Mutations in a nanobody designed against a Streptomyces DUF6415 protein

A largely helical surface that mixes hydrophobic side chains with charged and polar ones poses a problem of fit: a binder must cover the oily parts without crowding the helices or stranding polar groups away from water. The target here was such a protein, a DUF6415 family natural product biosynthesis protein from Streptomyces, and the binder was a 118-residue nanobody. All structures and binding effects described here were computed, and none was measured.

Target sequence: MRATTRRLLLADAEPPSPQDLETLTLRLRGYMMLAIPVVETAALSWPKDDVPRACALACIGEARMRLRLEPRNGTLPAGIRHAQRLARSVNALCDHYQTVGCEHR

Starting nanobody: QVQLQESGGGLVQAGGSLRLSCAASGSVFSIDAGGWYRQAPGKEREFVAAIFDFLPPGYADSVKGRFTISRDNAKNTVYLQMNSLKPEDTAVYYCAVFAASGTYALYWGQGTQVTVSS

Predicted complex (target, then binder):
Amino acid sequence: MRATTRRLLLADAEPPSPQDLETLTLRLRGYMMLAIPVVETAALSWPKDDVPRACALACIGEARMRLRLEPRNGTLPAGIRHAQRLARSVNALCDHYQTVGCEHR
Amino acid sequence: QVQLQESGGGLVQAGGSLRLSCAASGSVFSIDAGGWYRQAPGKEREFVAAIFDFLPPGYADSVKGRFTISRDNAKNTVYLQMNSLKPEDTAVYYCAVFAASGTYALYWGQGTQVTVSS
């Protein structure tokens, strides 16, 4: 998955073809759908005033919103920007899980 | 086109164990992630466990320490080992698999009944 997010987010990354973009988008969406409940369950195990918990839950809220949205105009640039937002959410979910999934915080 | 075959459900006494299997068949190239969900009568479907290619496996608090998710990539199969079963674990268990078969898609199983008697 990190290779997928790097392909979209590196400053010198070549734009994906329409077919590659479709595959990358489906892959990102599938990972987010499976990862969200894992990160949420870990976050909710902490007290309600825990700052890392609040940050993880905010990330999940944004990720869920992005899963419900599609690019409005269907152009390749709009599709790439949408996939980049999904990739940022996947990276953030992984980073938050490293924090809220640790038993010894 | 991927088909999921769930197995290993059934009736067991409290304190017993079951092992659920979710085998992906058809033109499966790879499994990137897998998970188990459950739904008890009159309740919403809830997350149980998930396993990923680059994240540690995750568990619901209610099953942590009792359930273990694993996978066998050679068999395209995801497992859920359920130990120390309780009546509250009674539910229909659904497998979810994110797999490549031409394109990437999320596939769901038909569900398998687990019943834990007291």
């Amino acid at each position: 998955m990190r290779a997928t997010t790097r392909r979209l987010l590196l400053a010198d990354a070549e734009p994906p073809s329409p077919q590659d973009l479709e595959t990358l988008t489906l892959r990102l969406r599938g990972y987010m759908m499976l990862a969200i409940p894992v990160v949420e369950t870990a976050a909710l195990s902490w007290p309600k005033d825990d700052v890392p918990r609040a940050c993880a839950l905010a990330c999940i809220g944004e990720a869920r919103m992005r899963l419900r949205l599609e690019p409005r105009n269907g152009t390749l640039p709009a599709g790439i920007r949408h996939a980049q937002r999904l990739a940022r959410s996947v990276n953030a979910l992984c980073d938050h899980y490293q924090t809220v999934g640790c038993e010894h915080r | 086109q991927v088909q999921l075959q769930e197995s290993g459900g059934g009736l067991v006494q409290a304190g017993g164990s079951l092992r659920l299997s979710c085998a992906a068949s058809g033109s499966v190239f790879s499994i990137d992630a897998g998970g188990w969900y459950r739904q008890a009568p009159g309740k919403e479907r809830e997350f149980v466990a998930a396993i990923f290619d680059f994240l540690p496996p995750g568990y619901a608090d209610s099953v942590k320490g009792r359930f273990t998710i694993s996978r066998d990539n050679a068999k395209n199969t995801v497992y859920l080992q359920m130990n120390s079963l309780k009546p509250e674990d009674t539910a229909v268990y659904y497998c979810a698999v994110f797999a490549a078969s031409g394109t990437y898609a999320l596939y769901w199983g038909q569900g398998t009944q687990v019943t834990v008697s007291s």

Residues were numbered sequentially along each chain, without an antibody numbering scheme, and all mutations were in the binder. Each trial was compared with the working design, the best one up to that point. This was initially the starting nanobody, which could not be placed reliably on the target.

In trial 1, the F54Y/G58F/F98W/L106I variant was predicted to be less able to bind the target. The mutations added aromatic bulk to CDR2 and CDR3 and moved the branch point of one aliphatic side chain. Neither parent nor variant had a dependable bound structure, so contacts could not explain the decline, and the set was discarded.

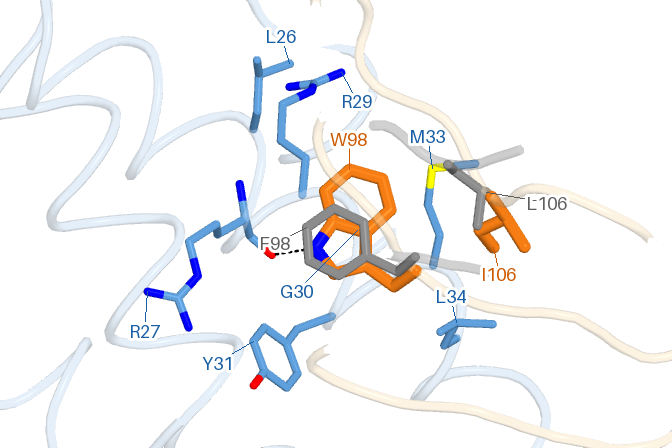
F98W and L106I near target L26, R27, G30, Y31, M33 and L34, with old side chains in gray, new ones in orange and target residues in blue. Throughout, dashed lines are the polar contacts of just the one model drawn; the text counts only contacts that most of the models share.

In trial 2, A105G reinforced the modelled interaction. The binder could now be placed on the target, although G105, in CDR3, made no persistent contact with it. The benefit was presumably indirect, since removing a methyl group frees the backbone and may have let the loop settle differently. This variant became the working design.

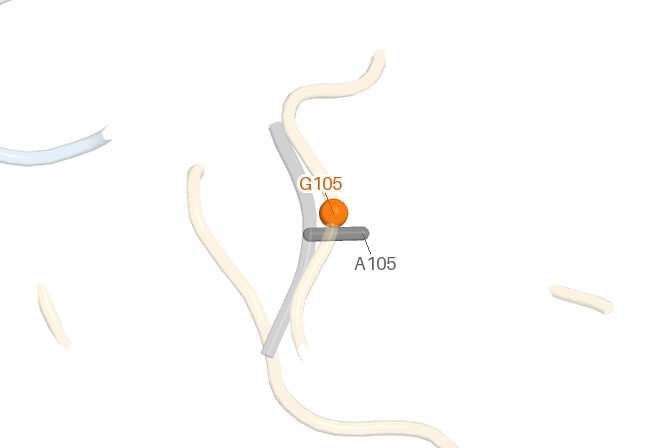
A105G, with no target residue close enough to be drawn.

With F98L in trial 3, the binder appeared, by computation, to hold the target much more tightly. In CDR3, F98 had rested against target L26, R27 and G30, whereas L98 lay against target G30 and Y31. A glycine leaves a shallow hollow on a helix, and a smaller, more flexible hydrophobic side chain may have suited that spot better than a rigid ring. F98L was carried forward.

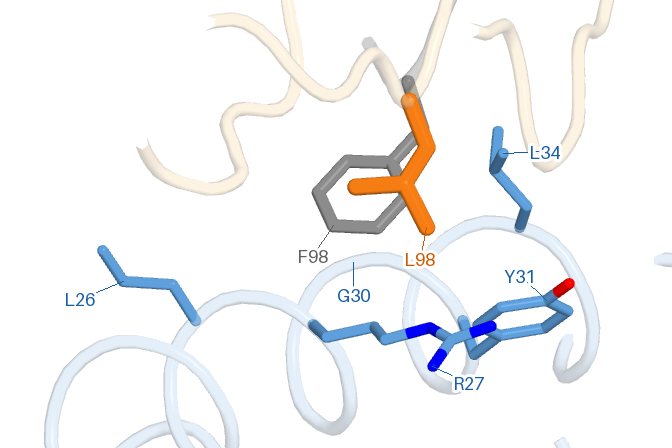
F98L with target L26, R27, G30, Y31 and L34.

Under A33R in trial 4, predicted affinity went down sharply. A33, in CDR1, had only grazed target Y31 and L34. The arginine pressed against target Y31, and the backbone of binder P56 gained a hydrogen bond to target Y97. However, binder D32 lost its salt bridge with target R27, while binder F54 and Y104 came away from target M1 and T23, respectively. The long, charged side chain probably needed more room than was available and displaced its neighbours. Alanine was retained.

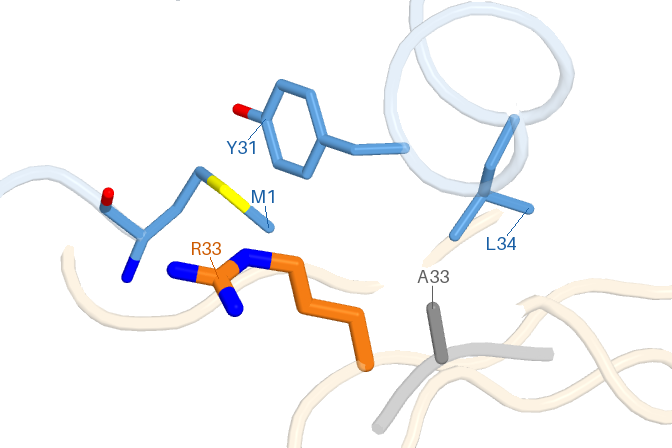
A33R with target M1, Y31 and L34.

For the F52D variant in trial 5, binding was expected to be far weaker than the working design's. F52, in CDR2, had covered target Y31, L34, A35 and V38, a largely nonpolar stretch of helix. Aspartate reached only Y31, and binder Y104 also lost contact with target T23. The likely cost was twofold: hydrophobic surface was uncovered, and a carboxylate was placed where it would be poorly solvated. Phenylalanine stayed.

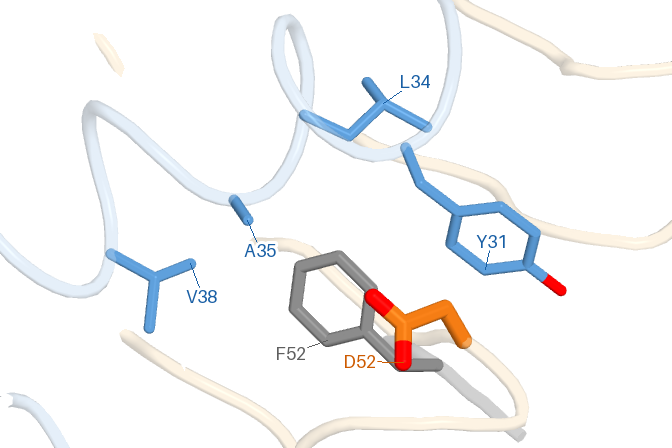
F52D with target Y31, L34, A35 and V38.

In the F54S/L55E/P57W/L98A variant of trial 6, the computed interaction was greatly weakened. Binder F54 had nestled among target M1, R2, Y31 and C94, and L55 against target C94 and Y97, but neither polar replacement kept a lasting contact. A98 held on to target G30 and lost Y31. W57 spread across target M1, A35, V38, C94 and Y97, far beyond proline's light contact with Y97. Meanwhile, binder F52 traded target V38 for M1, and P56 left target Y97. The new tryptophan surface apparently did not compensate for the losses, though no single mutation could be blamed. None was kept.

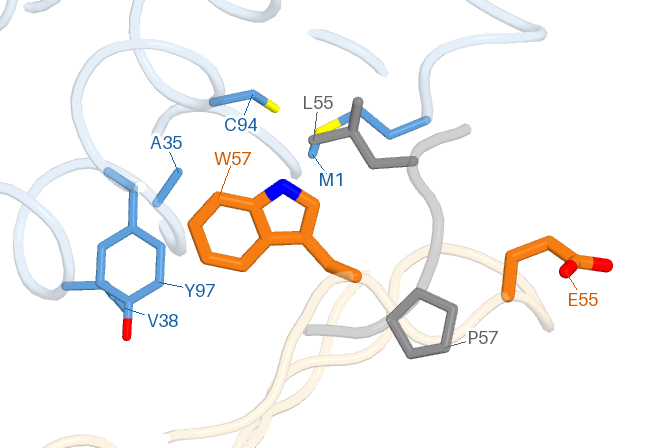
P57W and L55E with target M1, A35, V38, C94 and Y97, the old binder laid onto the new pose.

In trial 7, G58K was predicted to leave the binder far less able to bind. G58, in CDR2, had skimmed target V38 and Y97, and with lysine there the complex could no longer be modelled reliably. The glycine may have permitted a close approach to the target, or a backbone shape that other residues adopt poorly. It was retained.

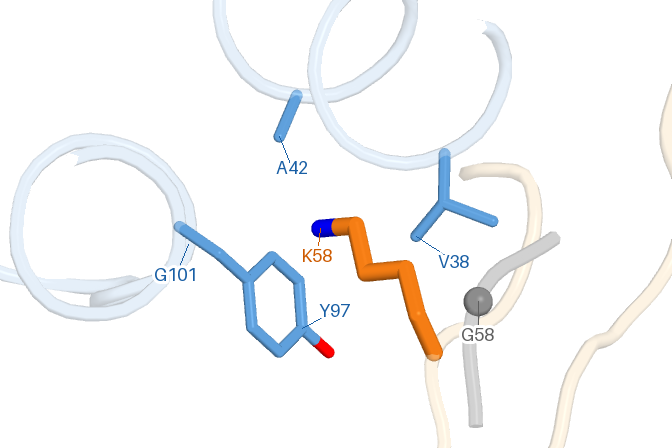
G58K with target V38, A42, Y97 and G101.

In trial 8, F54N left the modelled interaction essentially undisturbed. Asparagine gave up the ring's contacts with target R2, Y31 and C94 and only brushed M1. Its neighbours adjusted: binder D32 gained a hydrogen bond to target Y31, and binder F52 and L55 both met target M1, although F52 left Y31. These shifts may have offset the loss, and a ring at position 54 seemed dispensable despite its extensive contacts. The working design was unchanged.

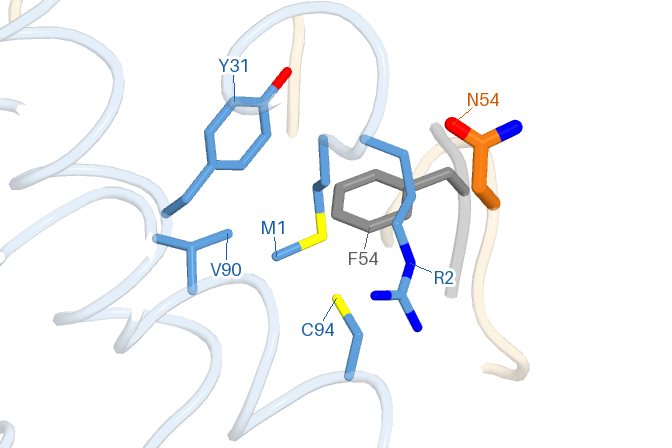
F54N with target M1, R2, Y31, V90 and C94.

With D32S/F52W/P56Q/G58V in trial 9, the binder appeared in the calculations to bind much less tightly. No credible bound arrangement remained. The set removed the charge that paired with target R27, enlarged the ring over target L34 and V38, replaced the proline beside target Y97 and gave position 58 a branched side chain. That last change echoed trial 7, but the effects could not be separated, and all were dropped.

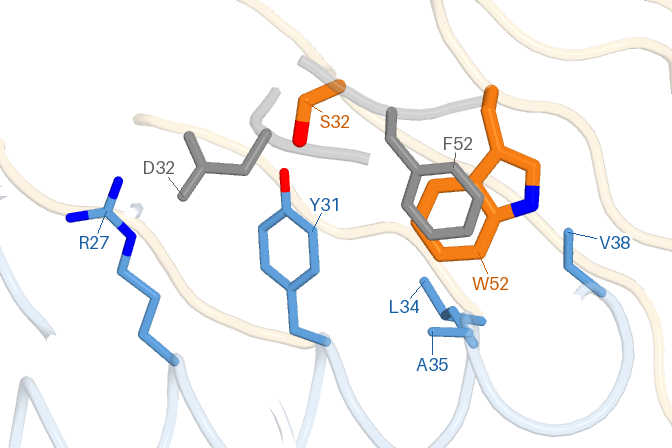
F52W and D32S with target R27, Y31, L34, A35 and V38.

Under P56L in trial 10, predicted affinity held about steady. The CDR2 proline had leaned on target Y97, whereas leucine made only glancing contact with it. Neither the rigidity of proline nor that particular packing seemed essential, but leucine offered no advantage and was not adopted.

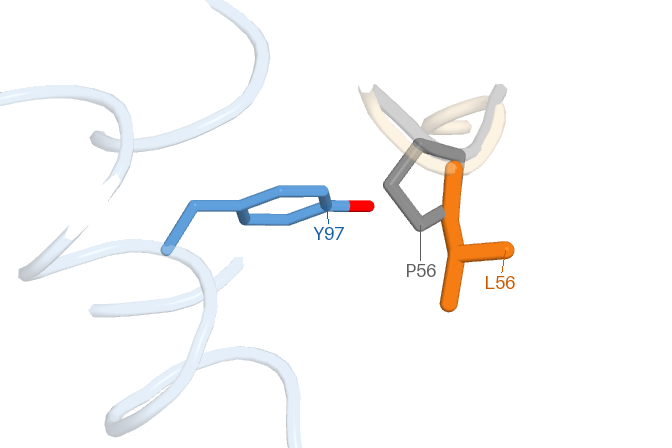
P56L with target Y97.

For the P57K variant in trial 11, binding was expected to be on par with the working design's. The proline had just reached target Y97, and the lysine formed a hydrogen bond to it through the binder backbone. Such a bond makes no use of the lysine's charge, consistent with a side chain that mattered little here. P57 remained.

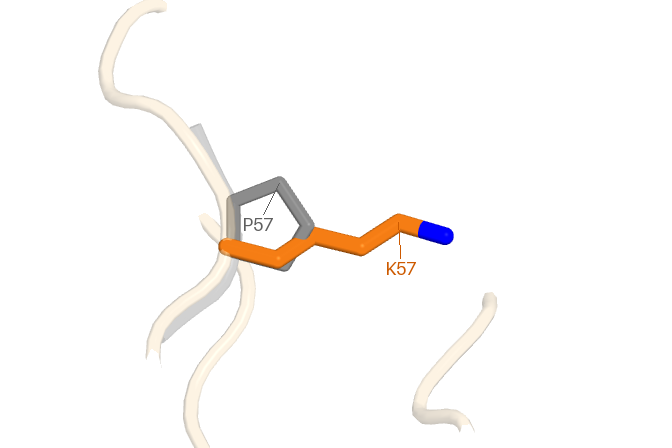
P57K, with no target residue near enough to be drawn.

In the G58R variant of trial 12, the modelled interaction was severely weakened. As with lysine, the glycine's light contact with target V38 and Y97 gave way to a binder with no dependable placement. Both replacements were long and positively charged, so bulk, charge and the loss of glycine's backbone freedom all remained possible causes. G58 was kept.

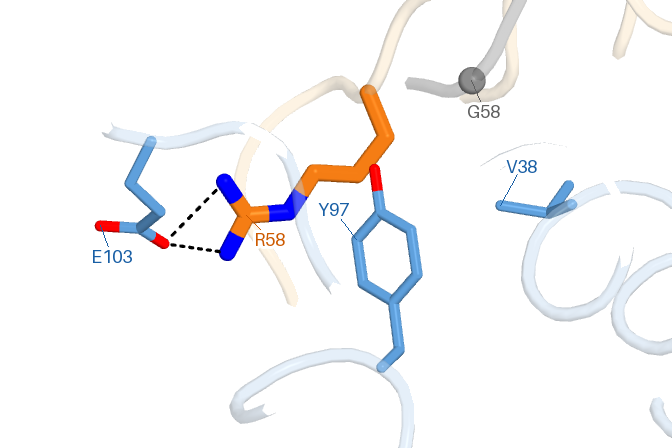
G58R with target V38, Y97 and E103.

In trial 13, the D32V/L98T/A99V/L106M variant was computed to be less able to bind. V32 lay against target R27 and Y31 but could not form the aspartate's salt bridge, and binder Y104 lost both its hydrogen bond and its packing with target R27. T98 stayed against target G30 and hydrogen-bonded to its backbone, but left Y31. V99 grazed target R27, which alanine had not steadily reached, and M106 covered target M33 and L34 as leucine had. Although binder D53 gained a hydrogen bond to the backbone of target M1, the loss of polar partners for R27 plausibly weighed more. The set was not retained.

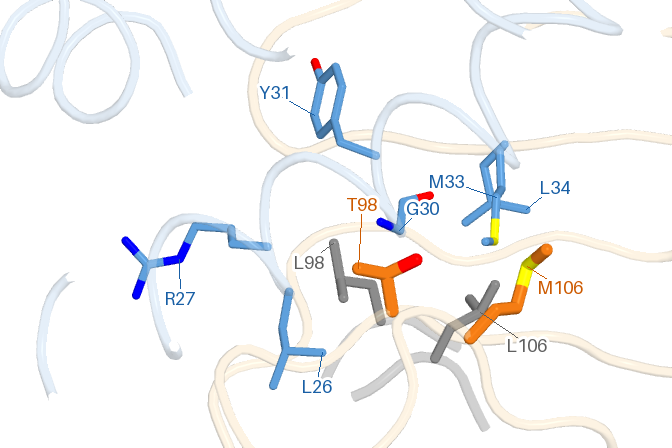
L98T and L106M with target L26, R27, G30, Y31, M33 and L34.

In trial 14, P56K/S101G/T103R/Y104E reinforced the predicted interaction. Where proline had simply rested on target Y97, K56 lay along target Y97 and G101, hydrogen-bonding to Y97 through its own backbone and also to the backbone of target G101. In CDR3, binder position 101 had no stable contact before or after, and R103 reached target Q19, replacing threonine's faint contacts with target T23 and L26. E104 only skimmed target L26 and R27, giving up the tyrosine's packing on these and on T23, along with its hydrogen bond to R27.

Elsewhere, the backbone of binder A99 gained a hydrogen bond to target R27, A33 settled against target Y31, L98 shifted from target G30 to R27, and F54 left target M1. Better anchoring at the edges of the site may have explained the gain, but no mutation was tested alone. All four entered the working design.

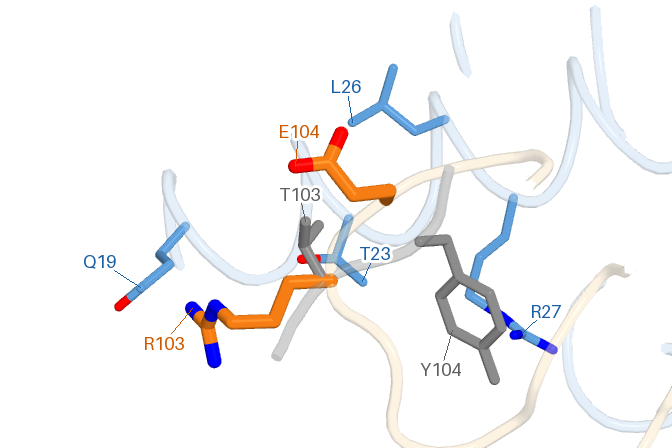
Y104E and T103R with target Q19, T23, L26 and R27.

With L98I in trial 15, the binder was modelled as binding about as tightly. Isoleucine kept leucine's contacts with target R27 and Y31 and added G30 and L34. Target R27 lost its salt bridge with binder D32 and exchanged a backbone hydrogen bond from binder A99 for one from G102, while binder F52 moved from target Y31 to M1. Broader packing may have balanced the lost charge pair. Leucine was kept.

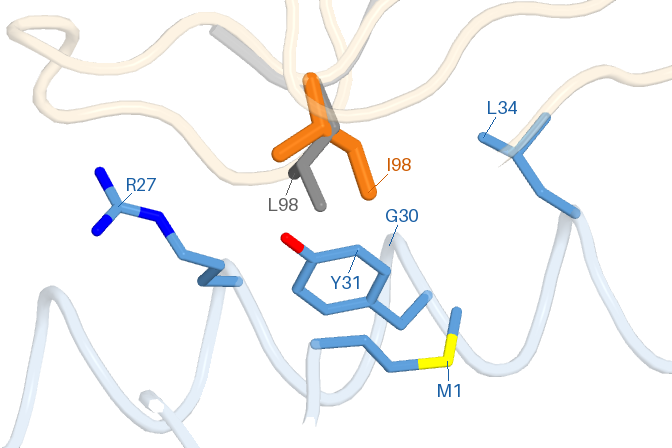
L98I with target M1, R27, G30, Y31 and L34.

Under A33S/F54Y/G58R/L106E in trial 16, computed affinity fell steeply. The binder again lacked a trustworthy position on the target. The set added hydroxyl groups at position 33, beside target Y31, and position 54, beside target R2 and C94. It also put a charge where L106 had covered target G30, M33 and L34. That substitution looked chemically unfavorable, but G58R alone had caused a similar collapse in trial 12, so the other mutations could not be judged. The variant was discarded.

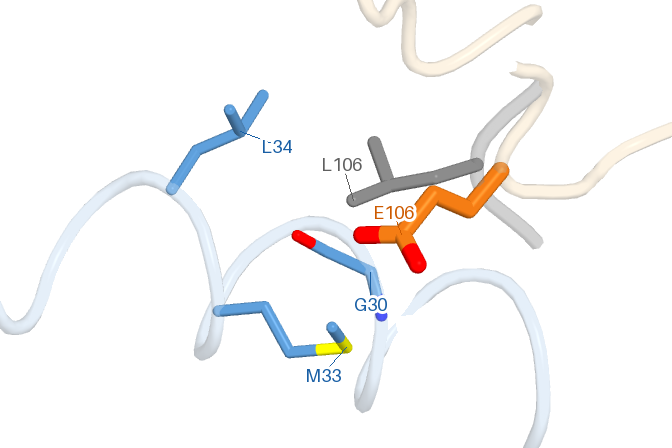
L106E with target G30, M33 and L34, the variant laid onto the earlier design's pose.

For the D53Y/K56W/G58L/G102R variant in trial 17, binding was expected to be far weaker than the working design's. No reliable complex was obtained. Large side chains had replaced D53, which hydrogen-bonded to target Y31 and the M1 backbone, and K56, which engaged target Y97 and G101. They had also replaced G58 and G102, the glycines bordering target V38 and T23, respectively. Crowding was plausible, but its source could not be isolated, and the set was not adopted.

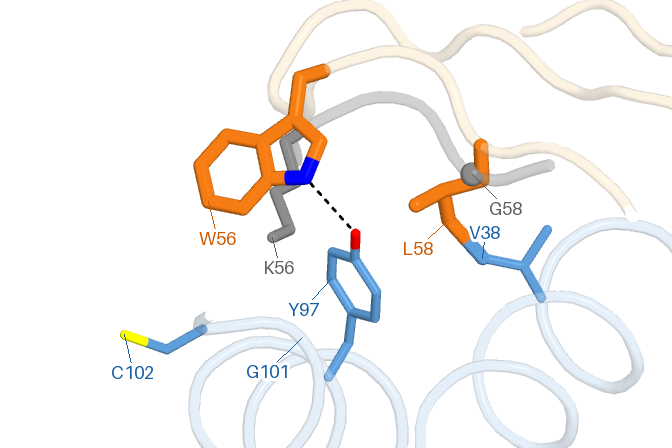
K56W and G58L with target V38, Y97, G101 and C102.

The best design overall was that of trial 14, carrying P56K/F98L/S101G/T103R/Y104E/A105G. It had a confidently modelled interface and was predicted to bind far better than the starting nanobody.

Final nanobody: QVQLQESGGGLVQAGGSLRLSCAASGSVFSIDAGGWYRQAPGKEREFVAAIFDFLKPGYADSVKGRFTISRDNAKNTVYLQMNSLKPEDTAVYYCAVLAAGGREGLYWGQGTQVTVSS

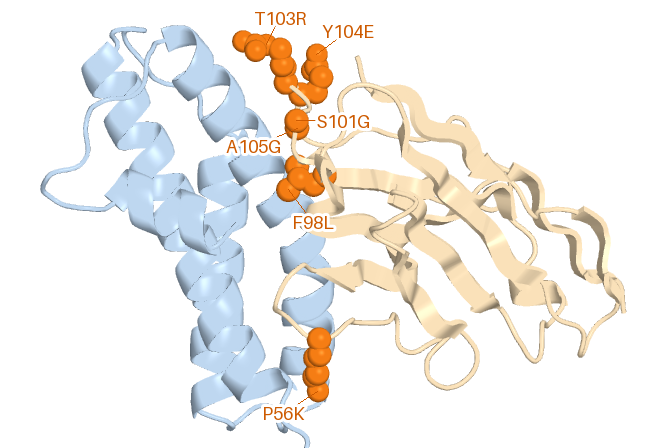
The whole final complex, with the target in pale blue, the binder in pale orange and side chains that differ from the start as orange spheres.

Taken together, the predictions favored hydrophobic cover along the target helix from G30 to V38. This came from an aromatic ring at binder position 52, leucine or isoleucine at 98 and leucine at 106, supported by framework Y37 on target L34 and F47 on target P37 and V38, neither of which was varied. Binder L55 extended the cover to target C94 and Y97. Around this core, the favored design offered polar partners: D32 and the A99 backbone for target R27, D53 for target M1 and Y31, and K56 and the P57 backbone for target Y97, with K56 also reaching target G101. Binder positions 54, 56 and 57 each tolerated a quite different side chain.

The predictions also favored small residues where room or flexibility seemed to matter, namely alanine at binder position 33 and glycine at 58 and 105. They argued against a charge at 52, a long side chain at 33, a return to phenylalanine at 98 and replacement of G58, since every variant that altered it fared worse.